Engineer: The target is a glutaredoxin from Pseudomonadota: MAIVTMYYSDSCPFCKNAEKLLLSKGVEVDKIDTQQEPERFADIIAQIGSDSVPQIFIDGKHIGGFDDLSELDMDDELEPMLGLS

The starting binder is a nanobody: QVQLQESGGGLVQPGGSLRLSCAASGSISDFSIMGWYRQDPGKGRELVALILSSGEPLYAGSVKGRFTISRDNAKNTVYLEMSSLKPEDTAVYYCNARRSAYDYDEENFWGQGTQVTVSS

The predicted pose of the binder on its target:
Amino acid sequence: MAIVTMYYSDSCPFCKNAEKLLLSKGVEVDKIDTQQEPERFADIIAQIGSDSVPQIFIDGKHIGGFDDLSELDMDDELEPMLGLS
Amino acid sequence: QVQLQESGGGLVQPGGSLRLSCAASGSISDFSIMGWYRQDPGKGRELVALILSSGEPLYAGSVKGRFTISRDNAKNTVYLEMSSLKPEDTAVYYCNARRSAYDYDEENFWGQGTQVTVSS
């Protein structure tokens, strides 16, 4: 079972889409609110060079945002990455 | 080449206010993140506030509600308005700017720092 982490904000519509997709696979999502944990988000921004949300990590590997997640799913790569197939 | 210059530090009594300014030598609209960090001697720099490329501010919990970050792209300046200052806010405050670079080394610029001292 993969560990999924998502950095999000309450005003982010693509964050809801990303969460829905991941939950539809039956995985738990460790959601990090950028407003409540700004230090963690600042470190992530320095690491990936982007301040956009959502930012998704699977087992510590940076996936990207909703478009990147959706592309993996459409290519049938997401479920194996999550350890589901 | 980008240079950041802080100003506005000084000595203030507890409960007082200061405004820090950080003037950039180039357009700050080129930076994805600008912010303020602070450092006590012998410690690492800790986050104070960020202003994201969208204009959204983020604040460390210790300063939320007391400090306000803003940017003025026309003046190439970012500000930190500090109110209700406490002795634990005493530190050197550093302006930081980060570019979302097309090369993979972060373009990470620091000012020289400005001392803020809060004591009675």
């Amino acid at each position: 079972m993969a560990i999924v982490t998502m950095y999000y904000s309450d005003s982010c519509p693509f964050c809801k889409n990303a969460e829905k997709l991941l939950l539809s696979k039956g995985v738990e999502v460790d959601k990090i609110d950028t407003q409540q944990e700004p230090e963690r988000f600042a470190d992530i921004i320095a690491q990936i060079g982007s301040d956009s949300v959502p930012q998704i990590f699977i087992d510590g590997k940076h996936i990207g945002g909703f478009d990147d997640l959706s592309e993996l799913d459409m290519d049938d790569e997401l479920e194996p990455m999550l350890g589901l197939s | 080449q980008v240079q950041l210059q802080e100003s506005g530090g000084g000595l203030v009594q507890p409960g007082g206010s200061l405004r820090l300014s950080c003037a950039a030598s180039g357009s700050i609209s080129d930076f994805s993140i600008m912010g303020w960090y602070r450092q006590d001697p012998g410690k690492g720099r800790e986050l104070v506030a960020l202003i994201l490329s969208s204009g959204e501010p983020l604040y460390a919990g210790s300063v939320k509600g007391r400090f306000t970050i803003s940017r003025d792209n026309a003046k190439n300046t970012v500000y930190l308005e500090m109110s209700s200052l406490k002795p634990e806010d005493t530190a050197v405050y550093y302006c930081n700017a980060r570019r979302s670079a097309y090369d993979y080394d972060e373009e990470n610029f620091w000012g020289q720092g400005t001392q803020v001292t809060v004591s009675s």

How does it sit?

Analyst: Every structure and binding effect here is predicted; no binder has been made or tested. Numbering runs sequentially along each chain, not by an antibody scheme. Binder I33, L47, L50 and L58 cover the target's helical face from P38 to I45. In CDR2, S53 hydrogen-bonds to target D51, while E56 and the P57 backbone bond to target Q35. CDR3's S100 bonds to the backbone of target G49.

Engineer: CDR2's L58 rests against target Q35, P38 and F41. Would L58Y be expected to raise or lower binding?

Analyst: Lower it sharply, most likely. No reliable pose emerges. Tyrosine may be too bulky for the space leucine fills.

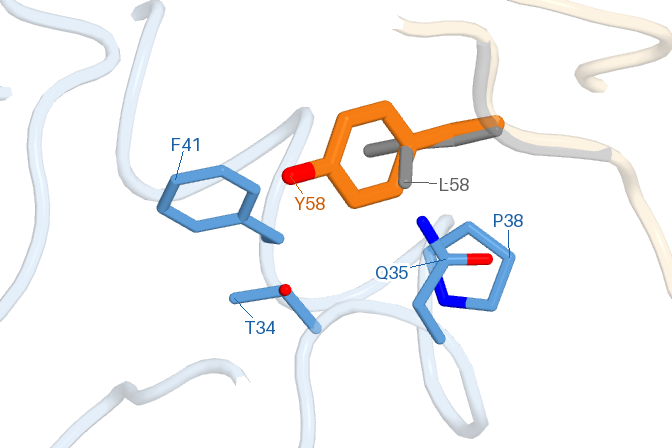
L58Y laid onto the earlier pose near target Q35, P38 and F41, with the old side chain gray, the new one orange and target residues blue. The close-ups each come from a single predicted structure, whose polar contacts are dashed; some don't hold up in repeat predictions, and the text doesn't count them.

Engineer: Nearby E56 hydrogen-bonds to target Q35. Would E56A strengthen the grip?

Analyst: No, the predicted grip weakens, and the placement becomes uncertain. Alanine's side chain cannot make that bond, which may help anchor CDR2.

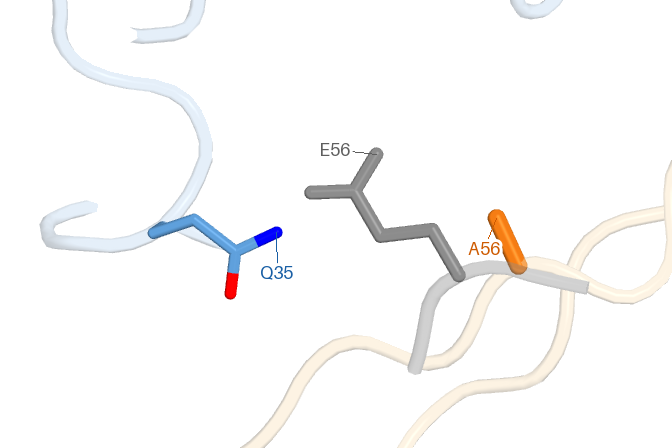
E56A beside target Q35.

Engineer: CDR3's R98 only grazes target A42 and A46. What is the expected outcome of R98V?

Analyst: Probably improved binding, so we keep it. V98 meets target G49, and framework L47 gains target A42. A compact nonpolar residue plausibly suits this alanine-lined surface better than a long, charged one.

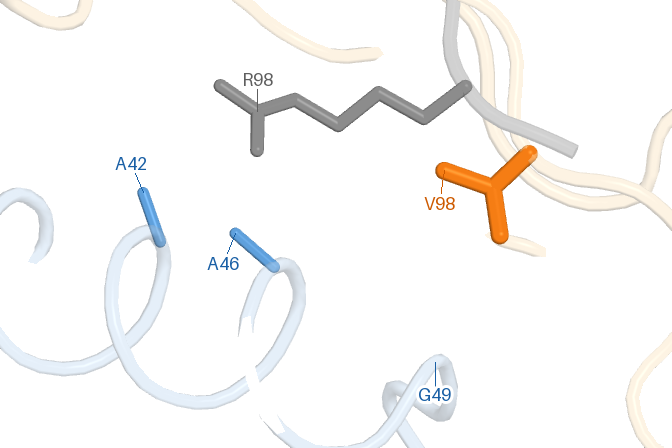
R98V with target A42, A46 and G49.

Engineer: CDR2's L50 lightly brushes target A42 and I45. How would L50S fare against the best design so far?

Analyst: Likely far worse, with no dependable pose. Even with light contact, leucine may shield this hydrophobic patch in a way small, polar serine cannot.

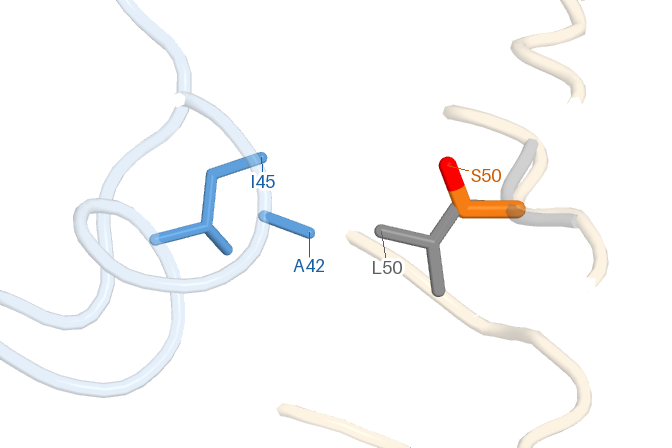
L50S laid onto the earlier pose near target A42 and I45.

Engineer: Neither M34 in CDR1 nor E106 in CDR3 touches the target steadily. Does M34V/E106S bind better?

Analyst: Yes, better in the prediction, and both carry forward. V34 stays out of contact, but S106 bonds to the backbone of target A46 and Q47 and touches I48. Binder I33 and Y104 reach target S50, and Y104 also meets H62, although P57 loses its bond. Serine's new bonds offer an explanation, but the two mutations' effects cannot be separated.

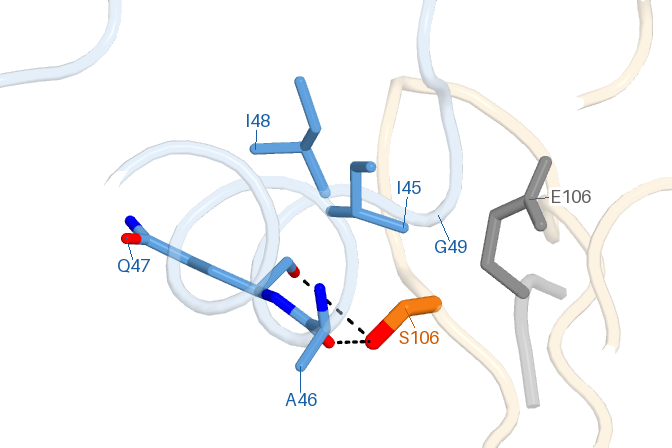
E106S near target A46, Q47 and I48, with the old binder laid onto the new pose.

Engineer: With S106 holding that backbone and touching target I48, should S106D raise or lower binding?

Analyst: Most likely lower it a great deal. D106 has no stable contact, and binder I33 and L47 lose some packing. Aspartate lacks serine's hydroxyl donor and may be repelled by backbone carbonyls.

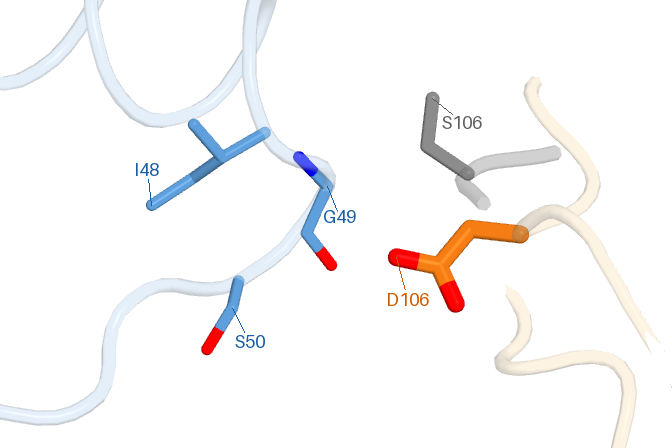
S106D near target I48, G49 and S50, with the old binder laid onto the new pose.

Engineer: CDR3's Y102 makes no lasting target contact. Would Y102G tighten the hold?

Analyst: Yes, modelled binding strengthens, making this the best design so far. G102 makes no contact either, but Y104 gains a bond to the backbone of target G65, N108 meets target A46, and P57 recovers its bond. V98 and Y104 each lose a contact. Glycine may let the loop settle more favorably.

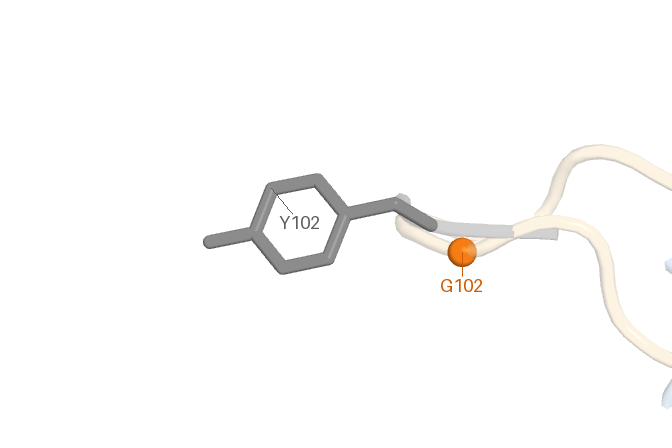
Y102G, with no target residue close enough to draw.

Engineer: Y104 now lies against target I48, H62 and G64 and bonds to G65 and D68. S106 still bonds to target A46 and Q47. What should we expect from Y104N/S106T?

Analyst: Probably greatly diminished binding. N104 has no steady contact, and T106 merely touches target G49. Losing both sets of hydrogen bonds could explain it, though this mutant cannot apportion the blame.

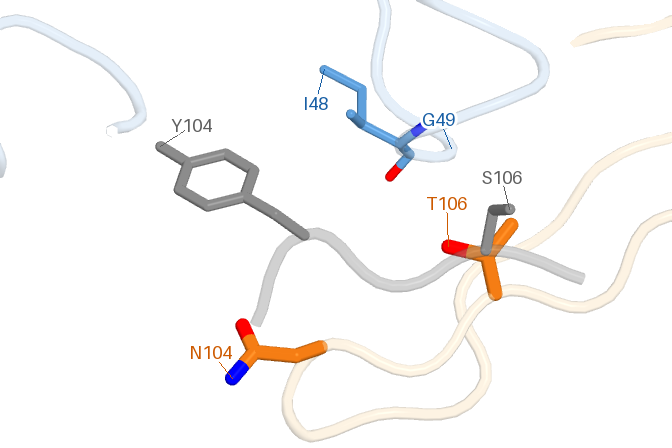
Y104N/S106T near target I48 and G49, with the old binder laid onto the new pose.

Engineer: S53 bonds twice to target D51, and S106 holds target A46 and Q47. How would S53R/S106H compare?

Analyst: Likely much worse than the best design so far. R53 keeps the backbone bond and forms a salt bridge with target D51, while H106 bonds to the backbone of target A46 and I48. However, binder P57, L58 and N108 lose contacts. The larger side chains may shift the binder, and either could be responsible.

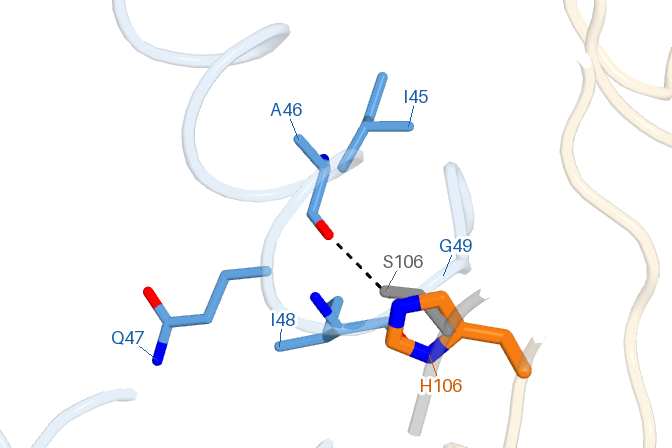
S106H with target A46, Q47, I48 and G49.

Engineer: S106 makes those same backbone bonds with G102 in the loop. Does S106D bind better in this setting?

Analyst: No, it is again predicted to be far worse. D106 loses contact, and binder I33 and L47 shed packing as before. The altered loop apparently does not make a carboxylate more welcome.

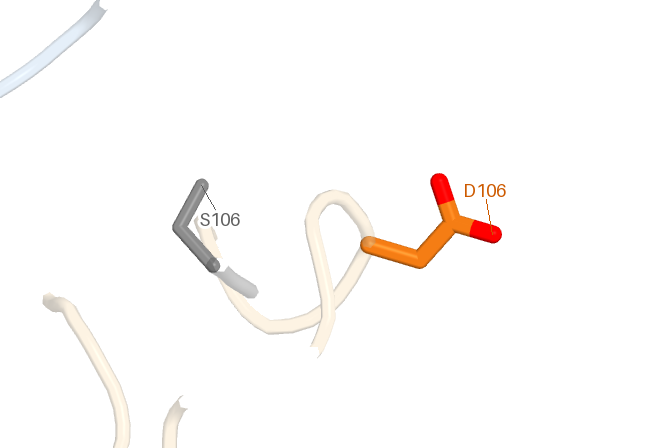
S106D, with the old binder laid onto the new pose and no target residue close enough to draw.

Engineer: L58 now contacts target Q35 and P38. Would L58P be expected to raise binding or lower it?

Analyst: Lower it, most likely. P58 keeps both contacts and others appear elsewhere, but P57 loses its bond to target Q35, and S106 its bond to target Q47. With gains and losses mixed, the contacts do not clearly explain the drop.

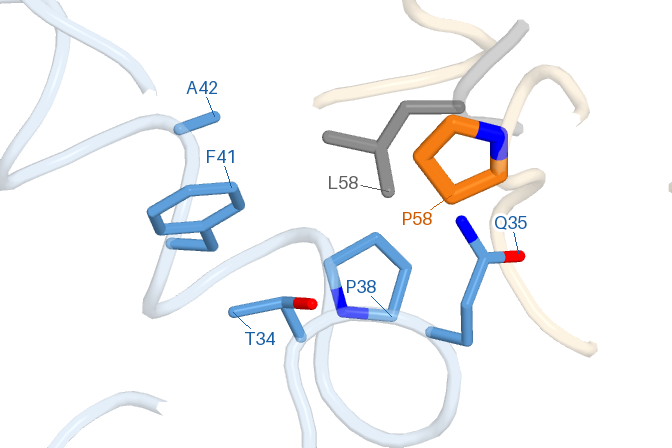
L58P with target Q35, P38 and F41.

Engineer: CDR3's D105 skims target Q47, I48 and G49, next to S106 and its backbone bonds. Would D105G/S106D strengthen the grip?

Analyst: No, the computed grip weakens greatly. G105 has no steady contact, D106 only touches target G49, and binder L50 and Y104 lose packing. Removing the neighboring charge does not appear to rescue aspartate at 106.

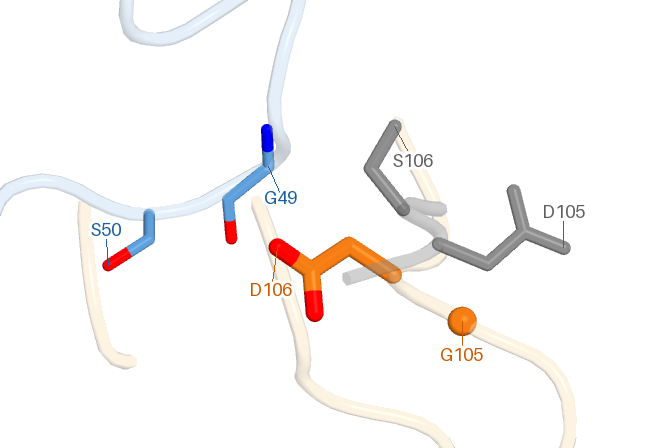
D105G/S106D near target G49 and S50, with the old binder laid onto the new pose.

Engineer: S100 now scarcely reaches target G49. What is the expected result of S100K?

Analyst: Probably diminished binding. K100 also just grazes G49, and binder N108 loses its packing against target A46. Lysine finds no acidic partner and may disturb the loop.

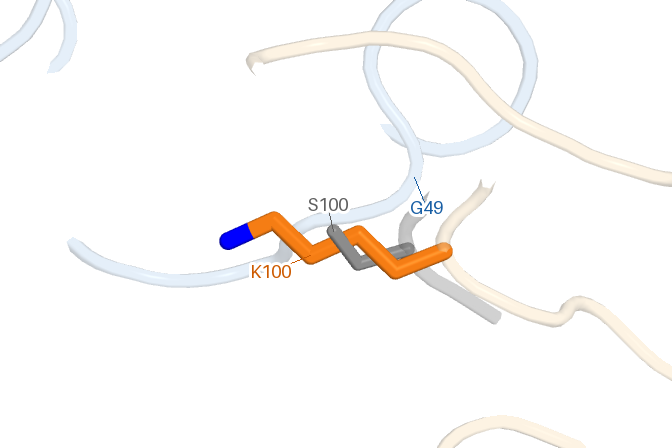
S100K beside target G49.

Engineer: Back at L58, against target Q35 and P38, how would L58T fare?

Analyst: Likely worse than the best design so far. T58 keeps only target P38, and P57 loses its bond to target Q35. Taken with tyrosine and proline, this suggests that leucine's particular size and shape matter.

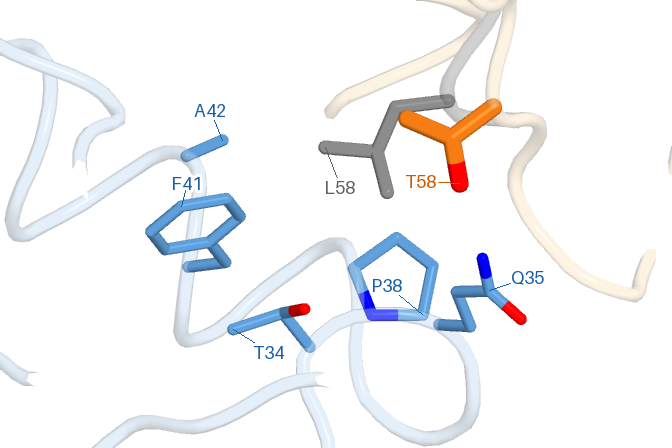
L58T with target Q35, P38 and F41.

Engineer: CDR3's N108 rests on target A46 and bonds to its backbone. Does N108D bind better?

Analyst: No, it is predicted to bind worse. D108 loses contact, and binder P57 and S106 each lose a bond. Asparagine's amide can donate a hydrogen bond to a backbone carbonyl, which the similarly sized aspartate cannot.

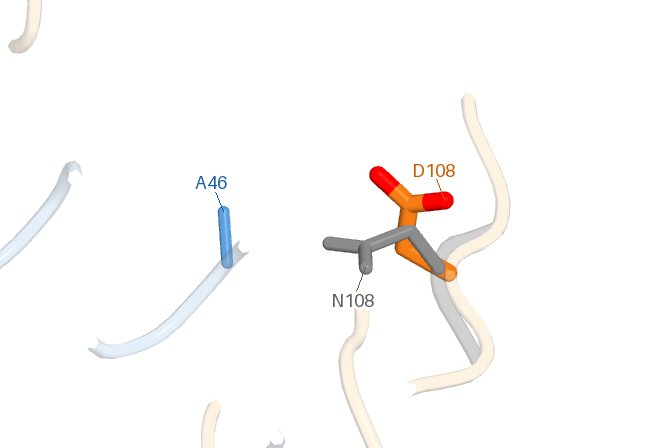
N108D beside target A46.

Engineer: Y104 spans target I48, H62 and G64, bonding to G65 and D68. Should Y104N alone raise or lower binding?

Analyst: Lower it, most likely. N104 touches only target H62, presumably lacking tyrosine's reach and broad ring. The drop is smaller than with Y104N/S106T, suggesting that threonine added its own cost.

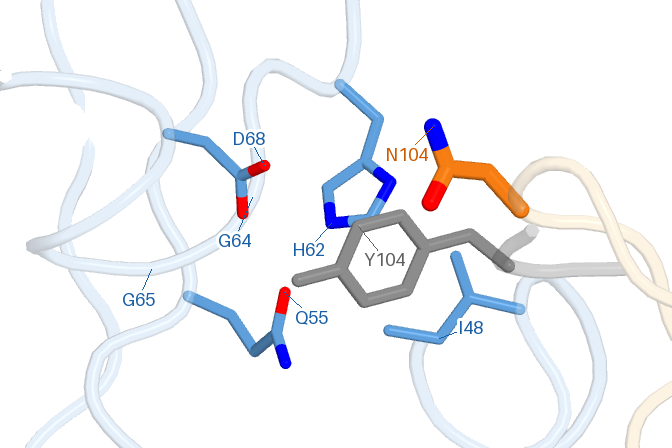
Y104N with target I48, H62, G64, G65 and D68.

Engineer: Which design comes out best overall?

Analyst: M34V/R98V/Y102G/E106S, which has a confidently modelled interface and is predicted to bind far better than the start: QVQLQESGGGLVQPGGSLRLSCAASGSISDFSIVGWYRQDPGKGRELVALILSSGEPLYAGSVKGRFTISRDNAKNTVYLEMSSLKPEDTAVYYCNAVRSAGDYDSENFWGQGTQVTVSS

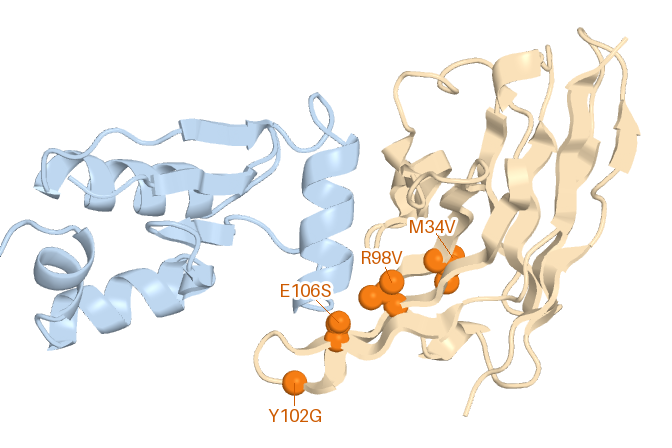
The final complex, with the target pale blue, the binder pale orange and changed side chains as orange spheres.

Engineer: So what does this target want from a binder?

Analyst: The predictions favor aliphatic side chains at binder 33, 47, 50 and 58 over the target's helical face, particularly leucine at 50 and 58. In CDR2, they retain S53 at target D51 and prefer glutamate to alanine at 56. In CDR3, they favor compact valine at 98, glycine at 102, tyrosine at 104 to reach target G65 and D68, and small, neutral hydrogen-bond donors, S106 and N108, against the target backbone around A46. They argue against aspartate at 106 or 108, lysine at 100, and trading the leucine at 50 or tyrosine at 104 for a small polar residue.